# Antibody mutations at the surface of a uracil-DNA glycosylase-like protein

The surface this antibody covers has two parts: a cluster of aromatic side chains, and a stretch of strand and loop where methionines and prolines lie among basic residues. It belongs to a uracil-DNA glycosylase-like domain-containing protein from a marine sediment metagenome, and the sequence may represent just one domain.

Target: MAECRFCQTEVKWIKLRPMMKPHPVDPTPTKVIVLGDVSSGGNPVGKTVDGYVSHFATCPQADEWRTR

Starting antibody Fv: VH: EVQLVQSGAEVKKPGASVKVSCKASGYTSIDSLLYWVRQAPGQGLEWIGEIPPFYGYANFNEKFKSRATLTVDTSTSTAYLELSSLRSEDTAVYYCARIDDGYYWGQGTLVTVSS VL: DIQMTQSPSSLSASVGDRVTITCKASQNVNRDVAWFQQKPGKAPKGLIYSDGTLESGVPSRFSGSGSGTDFTLTISSLQPEDFATYYCQQAYSDQRTFGQGTKVEIK

Backbone model:
């Protein structure tokens, strides 16, 4: 189990393509809609997946490390 | 544009420690990754380890885990690799890199370990 | 650890030739292989990231392909400035592992 070094809440580490950098996310997944590659000439096509929210967006200490 | 400038060459005796610095200039993002590689004379590249400079912990090649320390001083935008219990096979050029929207490399630091 | 084995160790080719360098992983690394170029006395330079994305400023004659254990770097028409040593690296595991390198020389 890992924690954010600033706020000490639990985080999950996920590697992000293409650079394969470790990135902290909130560990509870949520439902999100992603767009596919298909164009219909009208509305985009999408699907619902489980996804994770970046901890950079939710960290209560975000202002502290962003101002540094 | 990110530029990385490393400290100068070092000559050490076996059993000593070395600390190589890597100073970034220019913009660095919160999700950048700091990365260390070495290259012994006439040999290929060997990954030493990595550290997210703002929020994470170092991750090491198991070969170096007991002897290497990675730190970052965010106030000076300077990263450090410290390698202890040096042996002659640690003679290499040590490179830092920062991974943001691409790979940005330092110029390399030659560390020579000889008795 | 995941071992990355490149072949050939070196090659000579003429300007304009198609050059192919292979990299074999000791176990499945999905598609998470990057490629680097290094010229003598210089730091390495990123070429291709996971999923085949090119580093900014890298010419389109460079391409990467493969998944699982077998990976290929292709230079479609070799230029004099492509004269370098090339390394693959798996980034699938927490242990980033380089191949041993392939030296490309111009005839």
């Amino acid at each position: 189990m890992a924690e954010c070094r600033f706020c000490q809440t639990e985080v999950k580490w996920i590697k992000l393509r293409p650079m394969m950098k470790p990135h902290p996310v909130d560990p509870t997944p949520t439902k999100v809609i992603v767009l596919g590659d298909v164009s219909s000439g009208g509305n985009p096509v999408g699907k619902t997946v489980d996804g994770y929210v970046s901890h950079f967006a939710t960290c209560p200490q975000a202002d502290e490390w962003r101002t540094r | 544009e990110v530029q990385l400038v490393q400290s100068g060459a070092e000559v050490k005796k076996p059993g000593a420690s070395v600390k190589v610095s890597c100073k970034a200039s220019g913009y660095t993002s919160i999700d950048s990754l700091l990365y260390w590689v070495r290259q012994a004379p006439g040999q290929g590249l060997e990954w030493i380890g990595e550290i997210p400079p703002f929020y994470g912990y170092a991750n090491f090649n198991e070969k170096f885990k007991s002897r290497a320390t990675l730190t970052v001083d965010t106030s000076t935008s300077t990263a450090y690799l410290e390698l202890s219990s040096l042996r002659s096979e640690d003679t290499a050029v040590y490179y830092c890199a920062r991974i943001d929207d691409g790979y940005y490399w330092g110029q390399g630091t030659l560390v020579t370990v000889s008795s | 650890d995941i071992q990355m084995t490149q072949s050939p160790s070196s090659l000579s080719a003429s300007v304009g030739d198609r050059v192919t360098i292979t990299c074999k992983a000791s176990q499945n690394v999905n598609r998470d292989v990057a490629w680097f170029q290094q010229k003598p006395g210089k730091a390495p330079k990123g070429l291709i990231y996971s999923d085949g994305t090119l580093e900014s400023g890298v010419p389109s004659r460079f391409s990467g392909s493969g998944s699982g254990t077998d990976f290929t770097l292709t230079i479609s028409s070799l230029q004099p400035e492509d004269f370098a040593t090339y390394y693959c690296q798996q980034a699938y595991s927490d242990q980033r592992t380089f191949g041993q390198g392939t030296k490309v020389e111009i005839k």

All structures and binding outcomes here are computed predictions, not laboratory measurements. Antibody residues are marked HC (heavy chain) or LC (light chain) and numbered sequentially along each chain.

Initially, HC covers target W13, F56 and W65, while both chains share the stretch from target K15 to P22. Each mutant is made from and compared with the baseline, the best design so far.

## Mutant 1

LC D32→L and LC R96→K together reduce predicted binding. In the baseline, LC D32 in CDR-L1 forms a salt bridge with target R17 and rests against M20, whose backbone accepts a hydrogen bond from LC R96 in CDR-L3. Leucine cannot make that salt bridge, and lysine has less reach than arginine. Either could matter, but the mutant has no reliable modelled pose to inspect. The baseline stands.

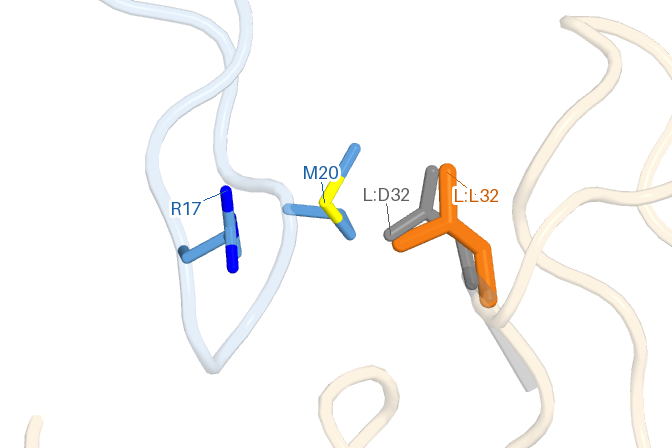
LC D32→L near target R17 and M20, with the old side chain in gray, the new one in orange and target residues in blue. Throughout, dashed lines are the polar contacts of just the one model drawn; some don't hold up in repeat predictions, and the text doesn't count them.

## Mutant 2

With HC D31→N, LC Y49→R and LC Y92→F, predicted binding is reduced, and the mutations are dropped. HC D31 in CDR-H1 normally pairs with target K21, framework residue LC Y49 covers target P18 and M19, and LC Y92 bonds to target K15 through its backbone. Removing an acid and adding a base plausibly suits this basic surface poorly, though the mutant's placement is too uncertain to confirm it.

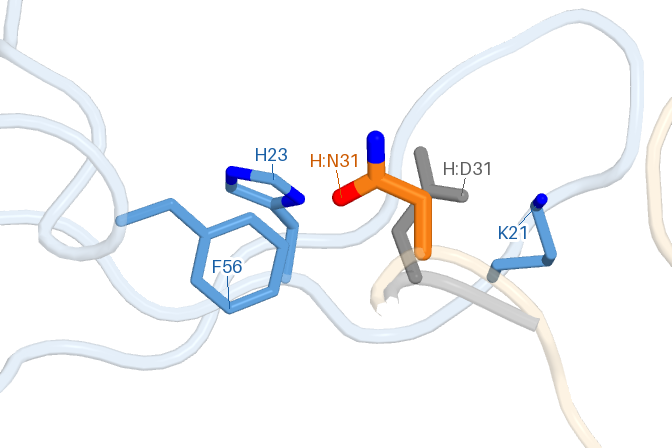
HC D31→N with target K21, H23 and F56.

## Mutant 3

Predicted binding is reduced by HC Y55→S, HC I99→W and LC T53→I, so the baseline stays. Serine removes a CDR-H2 ring that lies against target W13, P24 and F56. Tryptophan adds bulk in CDR-H3 where isoleucine meets target M19 and K21, and LC 53 grows beside target P18. Lost packing or crowding could be responsible, but no dependable pose emerges.

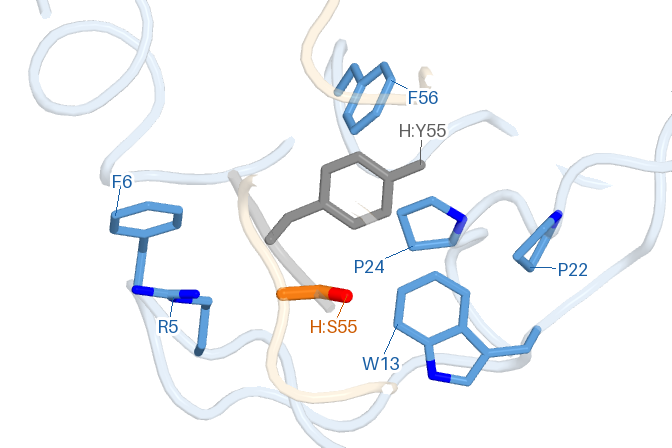
HC Y55→S, overlaid on the baseline pose, with target W13, P24 and F56.

## Mutant 4

LC T53→V with LC A91→S improves predicted binding. Valine in CDR-L2 keeps threonine's contact with target P18, offering a wholly nonpolar surface to the proline ring. Serine preserves alanine's backbone hydrogen bond to target K15 and its contact with M20. Nearby, LC D94 gains a salt bridge with target K15, and LC S50 replaces LC R31 against target R17. These adjustments may explain the gain, and both mutations enter the baseline.

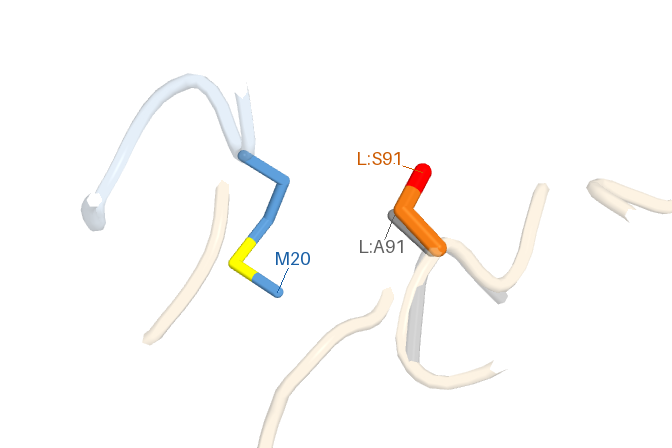
LC A91→S beside target M20.

## Mutant 5

Combining HC I30→R, HC E50→L and LC Y49→V reduces predicted binding. Arginine retains contact with target F56 and W65 and adds a hydrogen bond to the F56 backbone. Leucine packs against target P22, which glutamate only grazes, and valine still meets P18 and M19. Although LC S50 shifts from target R17 to M20, the contacts do not explain the decline. The baseline is retained.

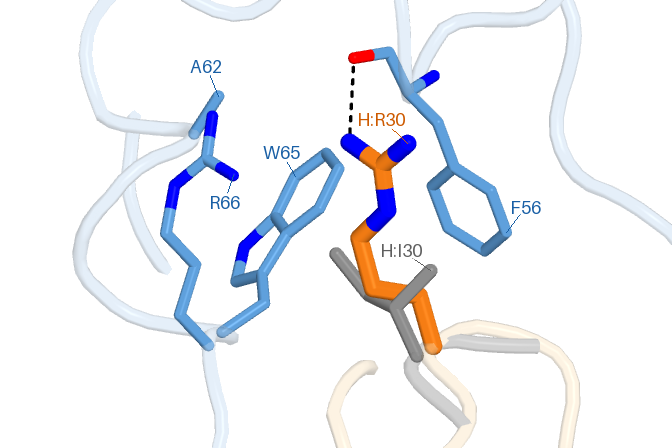
HC I30→R with target F56, A62, W65 and R66.

## Mutant 6

Three CDR-H2 mutations, HC F54→I, HC Y55→F and HC Y57→H, leave predicted binding improved. HC I54 keeps its predecessor's contact with target F6, adds W65 and forms a backbone hydrogen bond to R5. HC F55 retains tyrosine's neighbours (target C4, W13, P24, H55, F56 and W65) and adds F6. HC H57 reaches target W13, where tyrosine has no steady contact.

Fuller coverage of the aromatic cluster probably outweighs the loss of the LC D94 salt bridge. The three mutations are carried forward and share the credit.

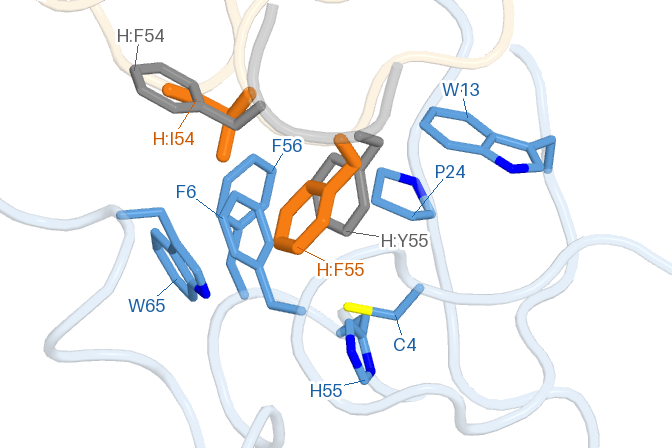
HC Y55→F and HC F54→I among target F6, W13, F56 and W65.

## Mutant 7

After HC G102→V and LC N30→T, predicted binding is essentially unchanged. Valine, like glycine, only brushes target M19. Threonine turns a marginal contact with target R17 into a hydrogen bond, and the HC D100 backbone bonds to target K21. These additions bring no evident net benefit and are not kept.

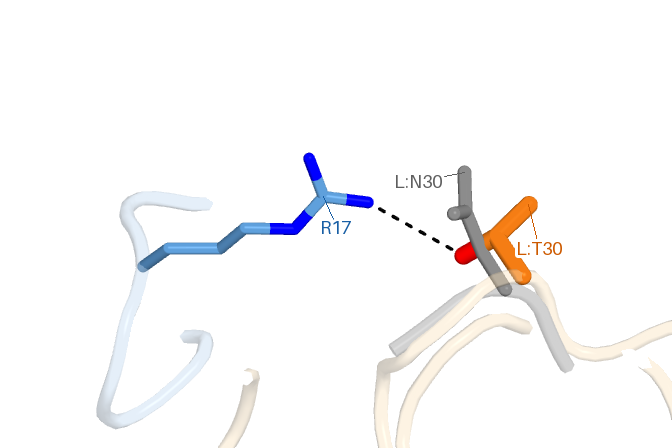
LC N30→T beside target R17.

## Mutant 8

Predicted binding is improved with HC I30→P and HC P52→V. Proline holds isoleucine's place against target F56 and W65 and may stiffen CDR-H1. Valine keeps the contact with target W13 and extends to P22, which HC H57 now also touches. The LC D94 salt bridge returns, while HC F55 loses target P24 and H55. Better nonpolar packing around target P22 is a plausible explanation. This mutant becomes the baseline.

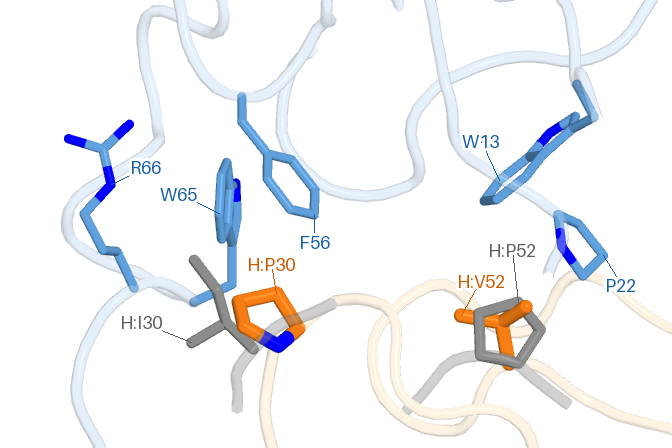
HC I30→P and HC P52→V with target W13, P22, F56 and W65.

## Mutant 9

HC F55→Y paired with LC S91→M reduces predicted binding. The restored tyrosine gains target R5 and P24 but loses W65. Methionine keeps serine's contacts and adds target M19. Elsewhere, HC D31 loses a hydrogen bond to target H23, and LC D94 loses its salt bridge. A hydroxyl in the aromatic cluster or extra bulk at LC 91 may disturb the fit. Neither is adopted.

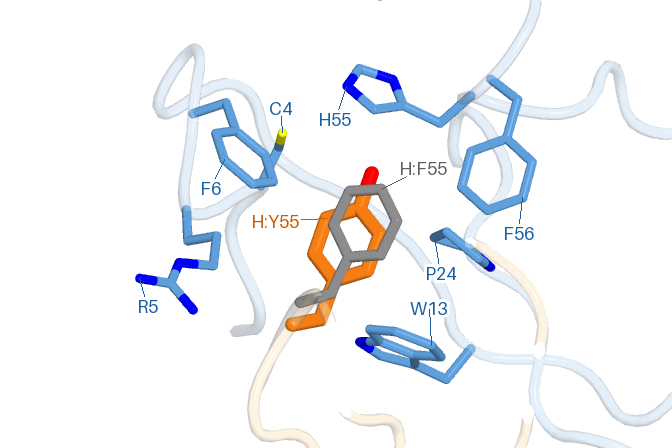
HC F55→Y with target R5, F6, W13, P24 and F56.

## Mutant 10

HC T28→I, LC N30→D and LC S93→F leave predicted binding about level. HC 28 remains at the fringe of target R68, while the new aspartate forms a salt bridge with R17. Phenylalanine preserves serine's hydrogen bond to target K15, understandably, since it comes from the backbone. Losing the HC D31 bond to target H23 and the LC D94 salt bridge may offset the gain. The baseline holds.

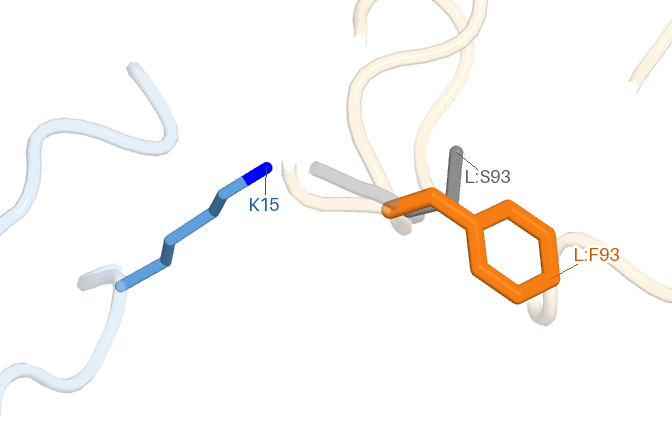
LC S93→F beside target K15.

## Mutant 11

With just HC T28→I and LC N30→D, predicted binding is again about unchanged. Isoleucine has no steady contact, aspartate pairs with target R17, and HC Y27 gains packing and a hydrogen bond at target T67. The LC D94 salt bridge survives, although the bond to target H23 does not. Comparison with mutant 10 suggests that LC S93→F matters little. The baseline is kept.

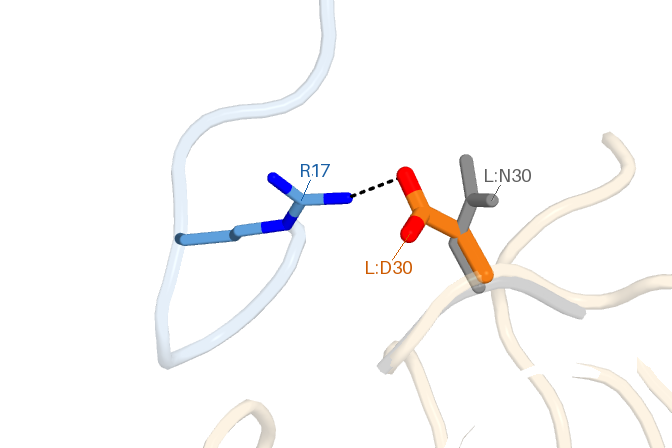
LC N30→D beside target R17.

## Mutant 12

Predicted binding is effectively unchanged by HC L33→D, LC R31→Y and LC Y49→H. Aspartate touches target K21 and P22 as leucine does, without forming a salt bridge. Histidine still covers target P18 and M19. Tyrosine replaces a like-charge encounter with target R17 by packing and a hydrogen bond. However, LC S50 loses target R17 and HC D31 loses H23, perhaps cancelling the benefit. None is carried forward.

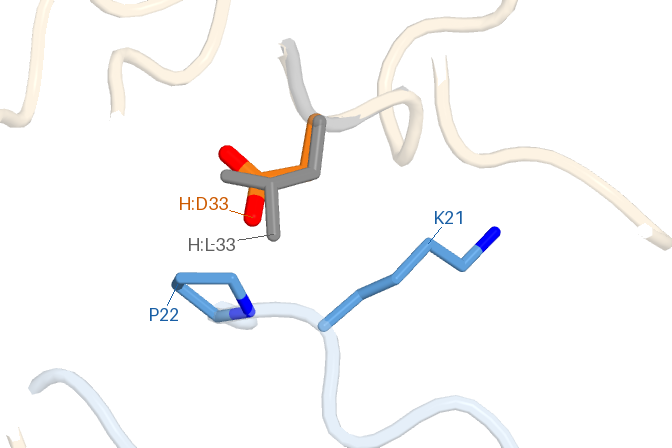
HC L33→D with target K21 and P22.

## Mutant 13

HC A58→K and LC S93→F produce no clear change in predicted binding. HC 58 makes no steady contact before or after, and LC 93 keeps its backbone bond to target K15. LC Y92 and LC D94 lose their links to that lysine, while LC N30 gains a hydrogen bond to target R17. This polar edge appears to tolerate some rearrangement. The baseline remains.

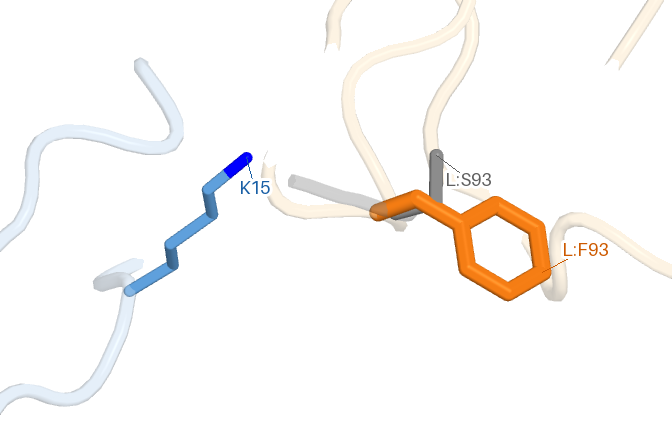
LC S93→F next to target K15.

## Mutant 14

With HC L33→R, LC S91→H and LC R96→K, predicted binding is sharply reduced. Arginine introduces positive charge where leucine lies against target K21 and P22. Histidine adds bulk beside target M20, and lysine replaces the arginine that bonds to its backbone. Repulsion and crowding are plausible, but the complex cannot be modelled with confidence. All three are discarded.

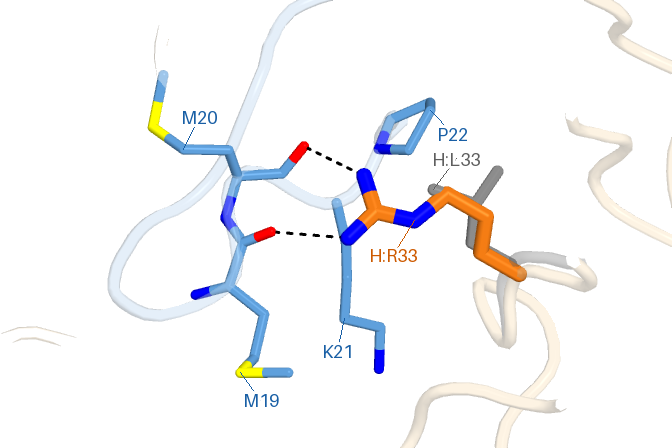
HC L33→R with target M19, M20, K21 and P22.

## Mutant 15

HC L33→N, HC D100→E and HC Y103→W reduce predicted binding. Asparagine keeps target P22 but loses K21, and glutamate stays as peripheral as aspartate. Tryptophan gives up tyrosine's packing on target M19. HC I54 and HC H57 also lose target W65 and P22, respectively. The thinner packing probably outweighs a new hydrogen bond from HC S29 to target K21, and the baseline stands.

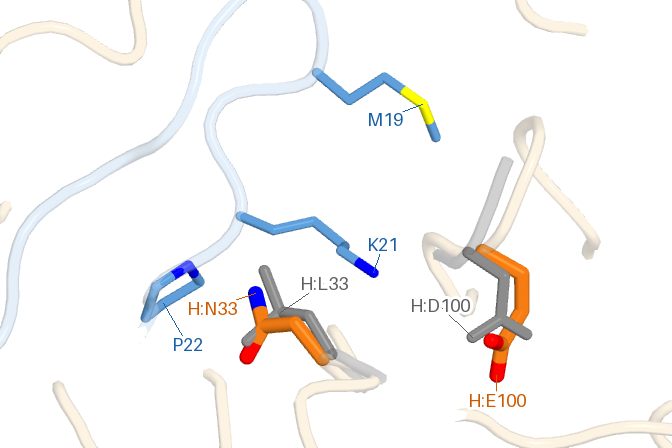
HC L33→N and HC D100→E with target M19, K21 and P22.

## Mutant 16

Predicted binding is greatly reduced with HC D31→I, HC Y103→V and LC R31→Q. Isoleucine touches target F56 and makes a backbone bond to K21, but forfeits aspartate's salt bridge to K21 and hydrogen bond to H23. Valine scarcely reaches target M19. HC P30 loses target F56, and the LC D94 salt bridge disappears. These losses seem to overwhelm glutamine's relief of the like-charge contact with target R17 and the return of HC F55 to target P24. The mutations are set aside.

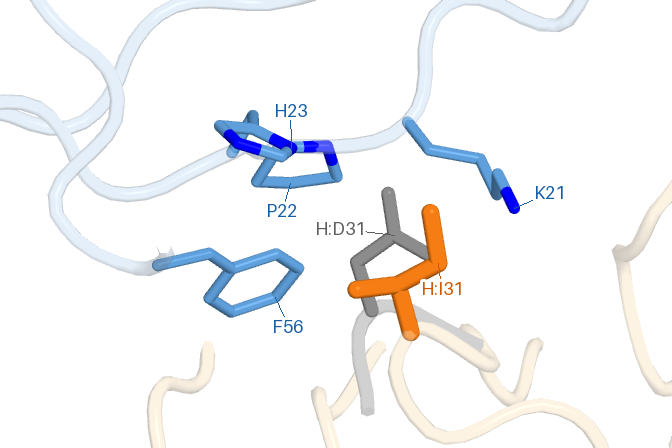
HC D31→I with target K21, P22, H23 and F56.

## The resulting design

Mutant 8 is the best overall, combining HC I30→P, P52→V, F54→I, Y55→F and Y57→H with LC T53→V and A91→S. Its predicted binding is greatly improved over the start, with moderate confidence in the modelled interface.

Final antibody Fv: VH: EVQLVQSGAEVKKPGASVKVSCKASGYTSPDSLLYWVRQAPGQGLEWIGEIVPIFGHANFNEKFKSRATLTVDTSTSTAYLELSSLRSEDTAVYYCARIDDGYYWGQGTLVTVSS VL: DIQMTQSPSSLSASVGDRVTITCKASQNVNRDVAWFQQKPGKAPKGLIYSDGVLESGVPSRFSGSGSGTDFTLTISSLQPEDFATYYCQQSYSDQRTFGQGTKVEIK

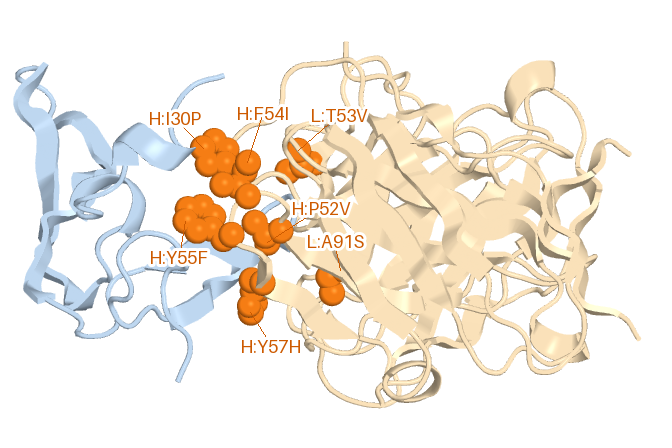
The final complex, with the target in pale blue, the antibody in pale orange and side chains that differ from the start as orange spheres.

## What this target wants

The predictions favor close, largely nonpolar packing over target F6, W13, P22, F56 and W65, supplied by HC P30, V52, I54, F55 and H57. Along target P18 to K21, they favor hydrophobic cover from HC I99, HC Y103, LC Y49 and LC V53, with a small residue at LC 91.

They also favor keeping the acids HC D31 and LC D32 opposite target K21 and R17, and LC R96 at the target M20 backbone. Extra polar contacts to target R17 bring no clear predicted gain, and LC 93, which bonds through its backbone, tolerates a larger side chain.

Changes to avoid include removing those acids, placing arginine at HC 33, enlarging LC 91 and replacing HC Y103. Each appears only alongside other mutations, so these cautions are inferences from combinations.